# Side-chain swaps in a minibinder for a cupredoxin domain

The target is a cupredoxin domain-containing protein from Myxococcia.

Target sequence: MKSLRSIIVALALASATLPAAGCSKDSAAPVAAAQGSVNMIVDETGFVPATIKAKVGEPLTLNITRKTDKTCATEIVIKSAGINQPLPMNQPVKVTVTPKDRGEMRFACAMDMIAGKIVVE

Starting binder, the first template: DVEYYFELLRRELSTAVTREERREAYRKVLEEGRANGDREVIRELIEKLRKKAPDVADEFEEVFREIFGPQ

In silico complex, binder last:
Amino acid sequence: MKSLRSIIVALALASATLPAAGCSKDSAAPVAAAQGSVNMIVDETGFVPATIKAKVGEPLTLNITRKTDKTCATEIVIKSAGINQPLPMNQPVKVTVTPKDRGEMRFACAMDMIAGKIVVE
Amino acid sequence: DVEYYFELLRRELSTAVTREERREAYRKVLEEGRANGDREVIRELIEKLRKKAPDVADEFEEVFREIFGPQ
């Protein structure tokens, strides 16, 4: 028996989560808009924050600055809102959506690989 | 076929937003590649990803090494 395997499994359970879930929940807490806006960056880990909380019917503005050239997220796409916005490096960009339905709205790079979500309540 | 795995990766990533969720998607694709004996096709996928999504390529290659070993 390798303690490495046991330690790794235990660690994953402890940190993940559990969701044994493992499931469904990501570990990052949603970031709520302050006065209708959220500041975001794109770095080598993707969109930060990757999960945003919003309220149905209330305008949400994302203030997004890309900090790296080593990403597919040289633009942000929000298909449900018809948005495709280039993200020039080191230049803040504002994107505004007003969610119409409760649920999740995905935002992603043009390849739909690096992504985040807006959790709408 | 590289295109098969590329599309499979894109589909598995479609619900992922965190790094851990992305890593789980990578694992699923790589386990299928291992089961099919497609190690070399997966290496070609990594090269394709590196051109278009270097951040994804780096993460995917990390999991590749975990599953296939350092080779």
């Amino acid at each position: 028996m390798k303690s490495l395997r046991s330690i790794i499994v235990a660690l994953a359970l402890a940190s993940a989560t559990l969701p044994a879930a493992g499931c469904s929940k990501d570990s990052a807490a949603p970031v709520a808009a302050a006065q209708g806006s959220v500041n975001m960056i794109v770095d080598e880990t993707g969109f930060v924050p990757a999960t945003i909380k919003a309220k149905v019917g209330e305008p949400l503005t994302l203030n997004i600055t890309r900090k790296t050239d080593k990403t597919c997220a040289t633009e942000i796409v929000i298909k449900s809102a018809g948005i495709n916005q280039p993200l020039p490096m080191n230049q803040p960009v504002k994107v505004t959506v007003t969610p119409k339905d409760r649920g999740e709205m995905r935002f992603a790079c043009a390849m739909d690989m690096i992504a985040g979500k807006i959790v709408v309540e | 076929d590289v295109e098969y795995y590329f599309e499979l990766l894109r589909r598995e990533l479609s619900t992922a937003v965190t790094r851990e969720e992305r890593r789980e998607a990578y694992r699923k694709v790589l386990e299928e590649g291992r089961a099919n004996g497609d190690r070399e096709v997966i290496r070609e996928l990594i090269e394709k990803l590196r051109k278009k999504a270097p951040d994804v390529a780096d993460e995917f290659e990390e999991v590749f090494r975990e599953i296939f070993g350092p080779q």

All structures and effects here come from comparing computer predictions, and none has been measured.

## Arg10→Lys/Thr18→Asn/Ile42→Ala

Q: Binder Arg10 rests on target Met113, Thr18 grazes target Ser27, and Ile42 has no steady contact. What does swapping all three do?

A: The combination is predicted to strengthen binding and becomes the template. Lys10 still rests on Met113, and Asn18 brushes the target's Ala28, Ala50 and Ala115. Elsewhere, binder Pro54 gains target Thr71, while binder Leu9 leaves Met113. No single swap can be credited.

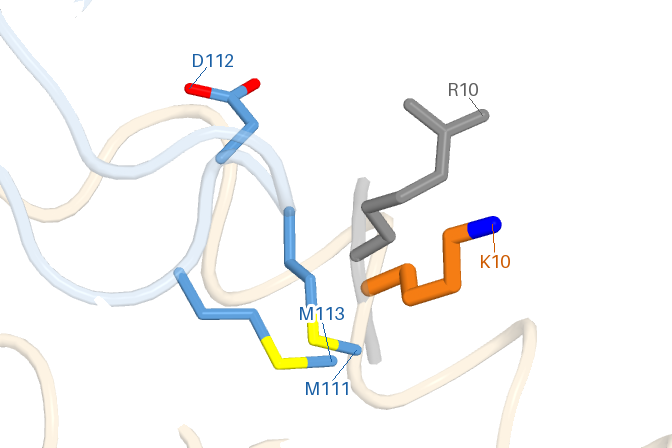
Arg10→Lys beside target Met111, Asp112 and Met113, with the old side chain gray, the new one orange and the target's residues blue. Only one of the repeated predictions is pictured each time, with dashes for its possible hydrogen bonds; a bond that most other predictions lack is treated as absent in the text.

## Ala16→Phe/Arg22→Ala/Glu59→Phe

Q: Binder Ala16 has a backbone hydrogen bond with target Arg106. Binder Arg22 hydrogen-bonds to the target's Thr45 backbone and lies against its Ile114, while binder Glu59 skims target Glu44 and Thr45. How does this candidate fare?

A: It is expected to be a much weaker binder, with no reliable placement on the target. Alanine cannot supply Arg22's side-chain hydrogen bond, but either bulky phenylalanine could also be responsible.

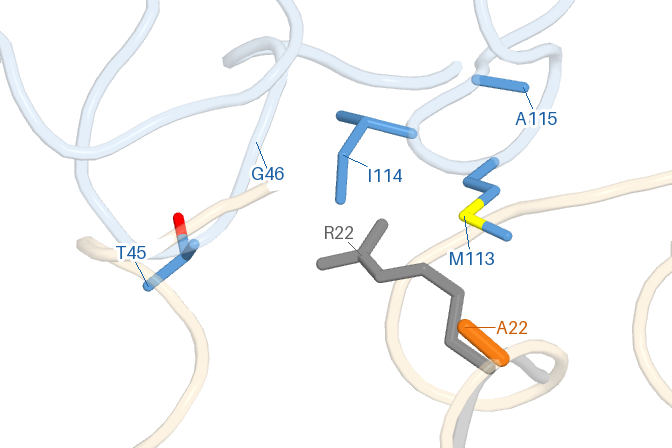
Arg22→Ala, overlaid on the template's pose, near target Thr45, Met113 and Ile114.

## Val17→His

Q: Binder Val17, in a loop, lies against Gly116 and Lys117 on a target strand. What does histidine do here?

A: Histidine is predicted to be advantageous and is carried forward. It keeps both contacts and adds a hydrogen bond to target Arg106. Its ring probably suits this spot because it can both lie against the strand and offer a polar nitrogen.

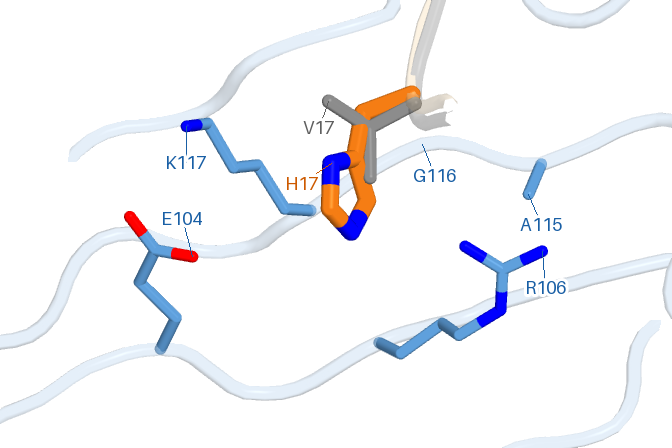
Val17→His among target Arg106, Gly116 and Lys117.

## Glu12→Arg

Q: Binder Glu12, in the first helix, has no lasting target contact. What follows from reversing its charge?

A: The swap is predicted to weaken binding sharply, and no dependable pose emerges. Contacts do not explain this, though the reversal might disturb charge pairing within the binder.

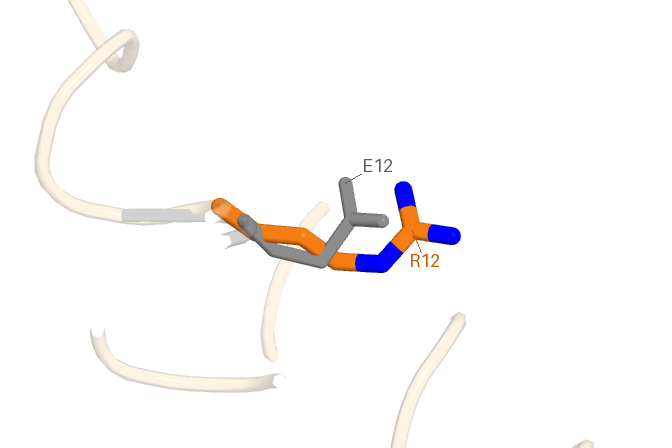
Glu12→Arg, overlaid on the template's pose, with no target residue close enough to draw.

## Gly33→Ala

Q: Binder Gly33, in the second helix, makes no steady contact with the target. What does adding a methyl group do?

A: This candidate is expected to be a stronger binder and becomes the template. Ala33 has no steady contact either, but a salt bridge appears between binder Asp58 and target Lys70. Alanine favors helices more than glycine does, so it may steady the fold.

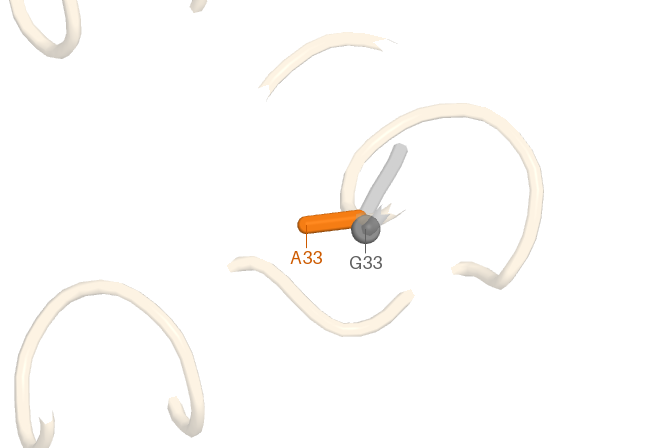
Gly33→Ala, with no target residue near enough to show.

## Arg19→Lys

Q: Binder Arg19, in the second helix, leans on target Thr45. How does another positive side chain compare?

A: Lysine is predicted to be very damaging and leaves the binder's position uncertain. Charge alone seems insufficient, and arginine's reach or broad, flat tip may matter.

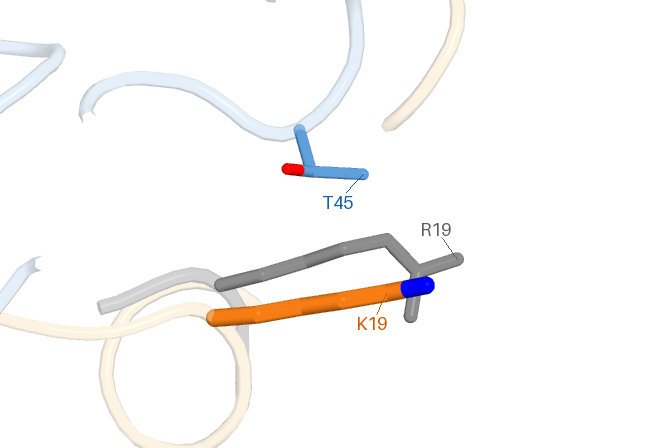
Arg19→Lys, overlaid on the template's pose, next to target Thr45.

## His17→Val

Q: Binder His17 hydrogen-bonds to target Arg106 and covers Gly116 and Lys117. What happens if valine returns, now with Ala33 in the binder?

A: The reversal is predicted to weaken binding greatly. Valine keeps the Gly116 and Lys117 contacts but loses the hydrogen bond, and binder Asp58 parts from target Lys70. Nonpolar packing alone appears to serve this position less well.

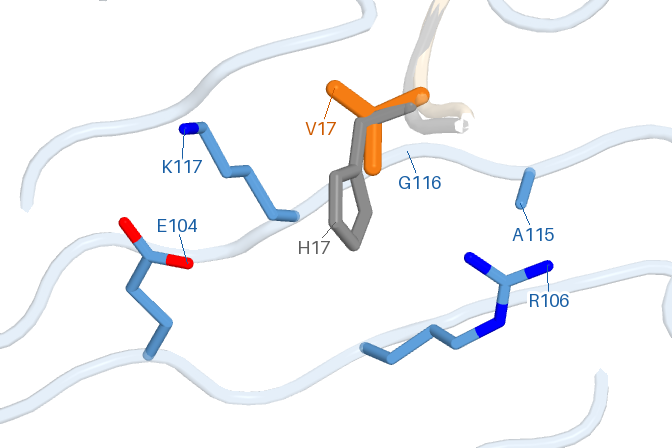
His17→Val beside target Arg106, Gly116 and Lys117.

## His17→Ile

Q: What if isoleucine takes the place of binder His17 against target Arg106, Gly116 and Lys117?

A: A far weaker binder is expected. Isoleucine also touches Gly116 and Lys117 without bonding to Arg106. Binder Leu9 regains target Met113, but the binder's Arg19 and Asp58 lose target Thr45 and Lys70, respectively. Extra nonpolar bulk seems no substitute for histidine's hydrogen bond.

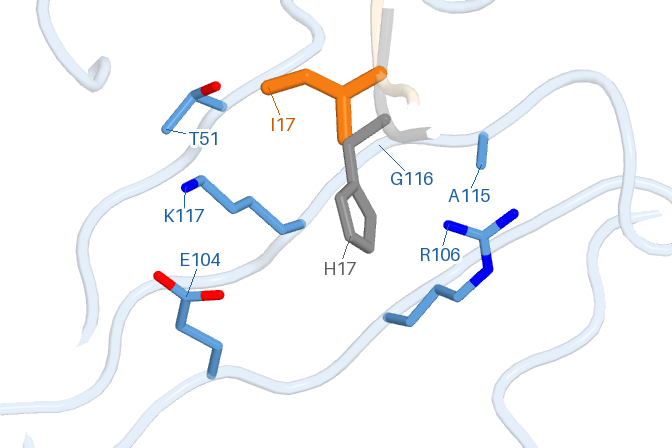
His17→Ile near target Glu104, Arg106, Gly116 and Lys117.

## Phe6→Tyr/Asn18→Arg/Leu49→Phe

Q: The binder's Phe6 and Leu49 both press on target Met113, and its Asn18 lightly touches target Ala50 and Ala115. What do three larger side chains do?

A: Together they are predicted to be severely damaging, with no convincing bound arrangement. Crowding around Met113 is plausible, but the three effects cannot be separated.

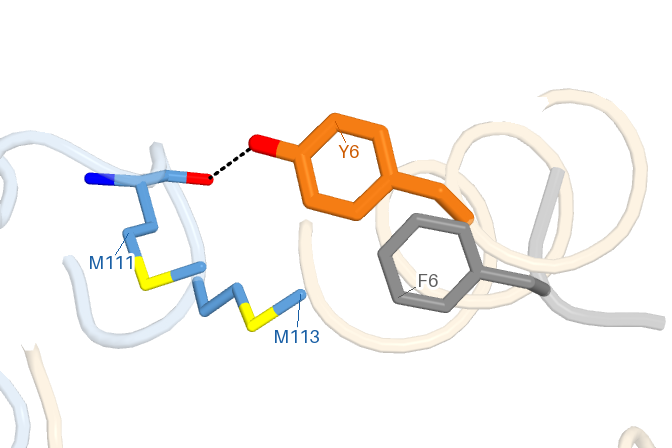
Phe6→Tyr beside target Met111 and Met113.

## Pro54→Ala

Q: Binder Pro54, at the start of the fourth helix, sits against target Lys70 and Thr71. How does alanine perform?

A: Alanine is predicted to weaken binding markedly and yields no trustworthy pose. Proline's ring probably both supplies contact surface and fixes the backbone where this helix begins.

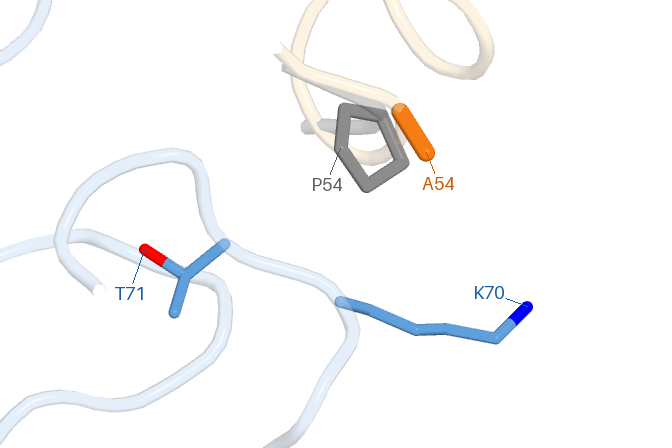
Pro54→Ala next to target Lys70 and Thr71.

## Ala53→Val

Q: Binder Ala53, in the loop before that helix, touches target Cys72. What comes of a branched side chain?

A: The candidate is expected to be a much weaker binder, and it finds no clear seat on the target. There may be room for little more than a methyl group here.

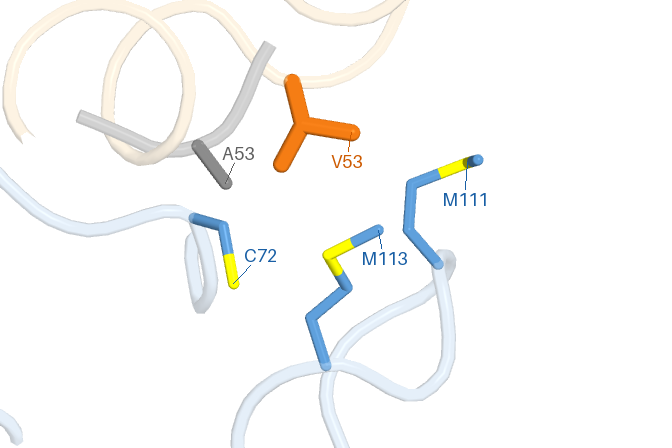
Ala53→Val among target Cys72, Met111 and Met113.

## Leu49→Met

Q: Binder Leu49, in the third helix, lies against target Met113. What changes with methionine?

A: The swap is predicted to be tolerated, without a gain, so the template keeps leucine. Met49 only grazes Met113, and binder Ala53 shifts from target Cys72 to Met111. A flexible nonpolar chain of similar size can probably adapt to this space.

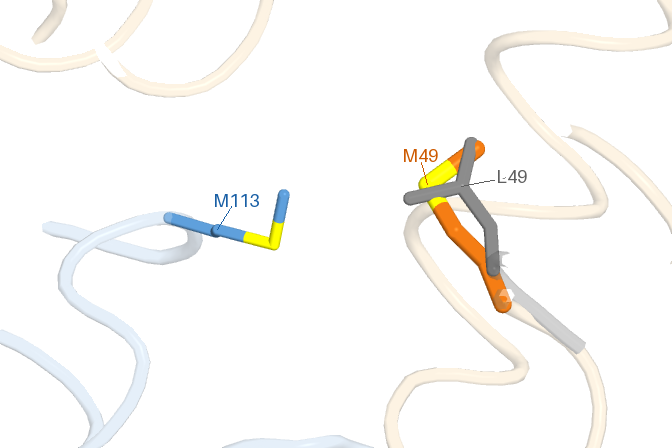
Leu49→Met beside target Met113.

## Ala16→Lys/Arg19→Glu/Glu59→Ile

Q: Binder Ala16 bonds through the backbone with target Arg106, Arg19 rests on target Thr45, and Glu59 brushes target Glu44. What do these three changes of charge bring?

A: They are predicted to be highly damaging, leaving no credible pose. Lys16 could repel Arg106, and Glu19 removes an arginine that even lysine fails to replace, but neither effect is isolated here.

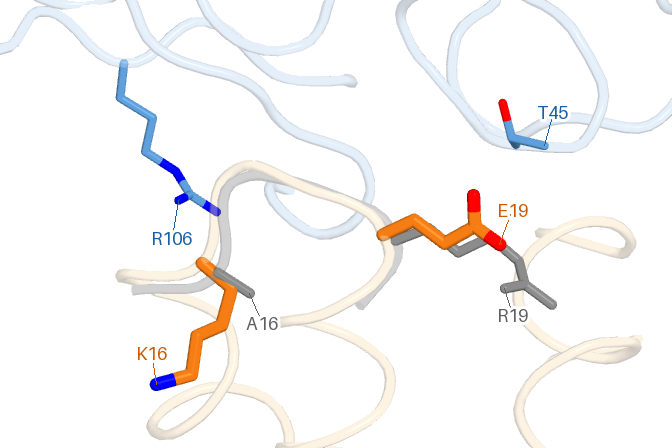
Ala16→Lys and Arg19→Glu, overlaid on the template's pose, near target Thr45 and Arg106.

## Arg22→Trp

Q: Binder Arg22, in the second helix, hydrogen-bonds to the target's Thr45 backbone and contacts its Ile114. What is the effect of a large aromatic ring?

A: Tryptophan is predicted to weaken binding drastically, and the binder's placement becomes unreliable. A rigid ring probably cannot copy arginine's pairing of a slender stem for packing with a hydrogen-bonding tip.

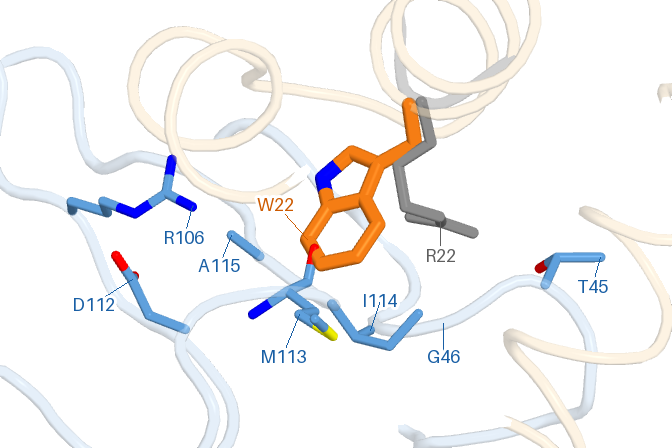
Arg22→Trp, overlaid on the template's pose, near target Thr45, Gly46 and Ile114.

## Leu13→Met

Q: Binder Leu13, in the first helix, presses on target Met113 and has a backbone hydrogen bond with target Arg106. How does methionine fare?

A: This candidate is expected to be a far weaker binder, with no well-defined pose. Methionine has the same backbone, so leucine's branched shape is probably what matters beside Met113.

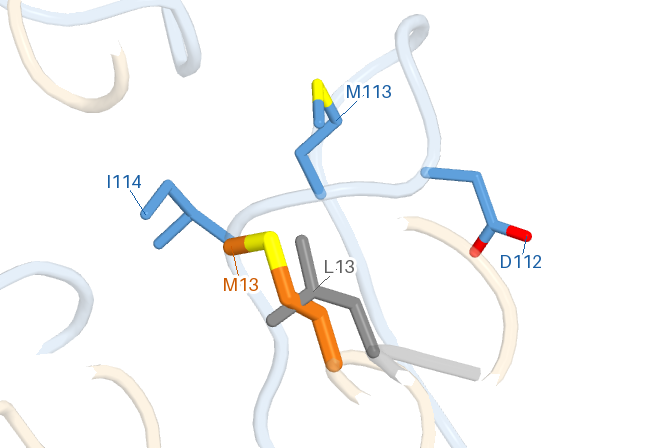
Leu13→Met next to target Asp112, Met113 and Ile114.

## Lys10→Leu

Q: Binder Lys10, in the first helix, rests on target Met113. What does removing its charge do?

A: Leucine is predicted to leave binding about the same, and lysine stays in the template. Leu10 still contacts Met113, suggesting that the carbon chains of arginine, lysine and leucine can all do this job. The salt bridge from binder Asp58 to target Lys70 disappears, so it seems dispensable.

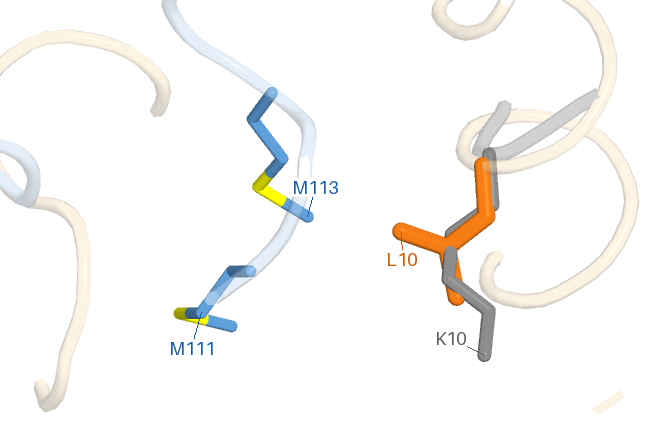
Lys10→Leu beside target Met111 and Met113.

## Asp55→Val

Q: Binder Asp55, in the fourth helix, touches target Lys70, Thr71 and Ile114, and hydrogen-bonds to Thr71 and the Cys72 backbone. What happens with valine?

A: The swap is predicted to be very damaging. Valine touches only target Glu44 and Thr71, the hydrogen bonds vanish, and binder Asp58 loses its salt bridge. This target loop probably needs a hydrogen-bond acceptor, which valine's side chain lacks.

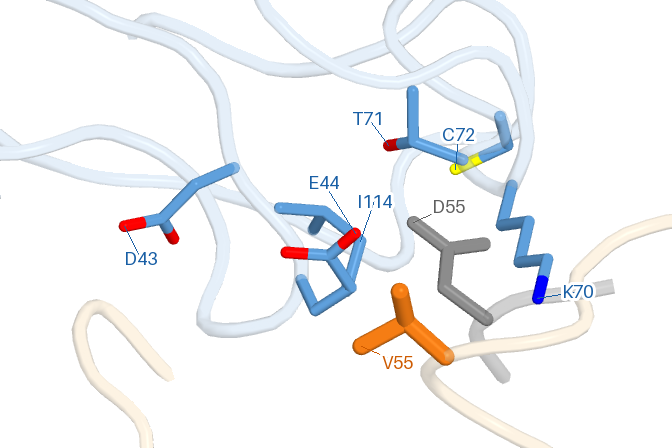
Asp55→Val among target Glu44, Lys70, Thr71, Cys72 and Ile114.

## What the target wants from a binder

The best design carries Arg10→Lys/Val17→His/Thr18→Asn/Gly33→Ala/Ile42→Ala. It is expected to be a much stronger binder than the starting design, and its interface is predicted with confidence.

Final sequence: DVEYYFELLKRELSTAHNREERREAYRKVLEEARANGDREVARELIEKLRKKAPDVADEFEEVFREIFGPQ

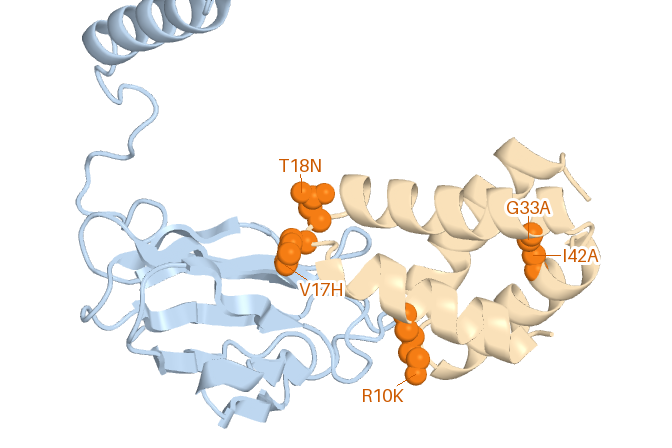
The whole final complex, with the target pale blue, the binder pale orange and the side chains that differ from the start as orange spheres.

The predictions favor a nonpolar cradle around target Met113, formed by the binder's Phe6, Leu13, Leu49 and Val56 and the stem of Lys10. Position 10 also accepts leucine and position 49 methionine, but position 13 prefers leucine to methionine.

Around this cradle, they favor well-placed polar groups. Target Arg106 takes hydrogen bonds from the binder's His17 and its backbone at positions 13, 14 and 16. Target Thr45 is best met by arginines at binder positions 19 and 22. The target loop from Lys70 to Cys72 suits a small Ala53, a rigid Pro54 and a hydrogen-bonding Asp55 on the binder. Away from the interface, alanine is favored over glycine at binder position 33.

The binder swaps to avoid, by these predictions, are valine or isoleucine at 17, valine at 53 or 55, alanine at 54, lysine at 19, tryptophan at 22, and arginine at 12, even though that last position has no steady target contact.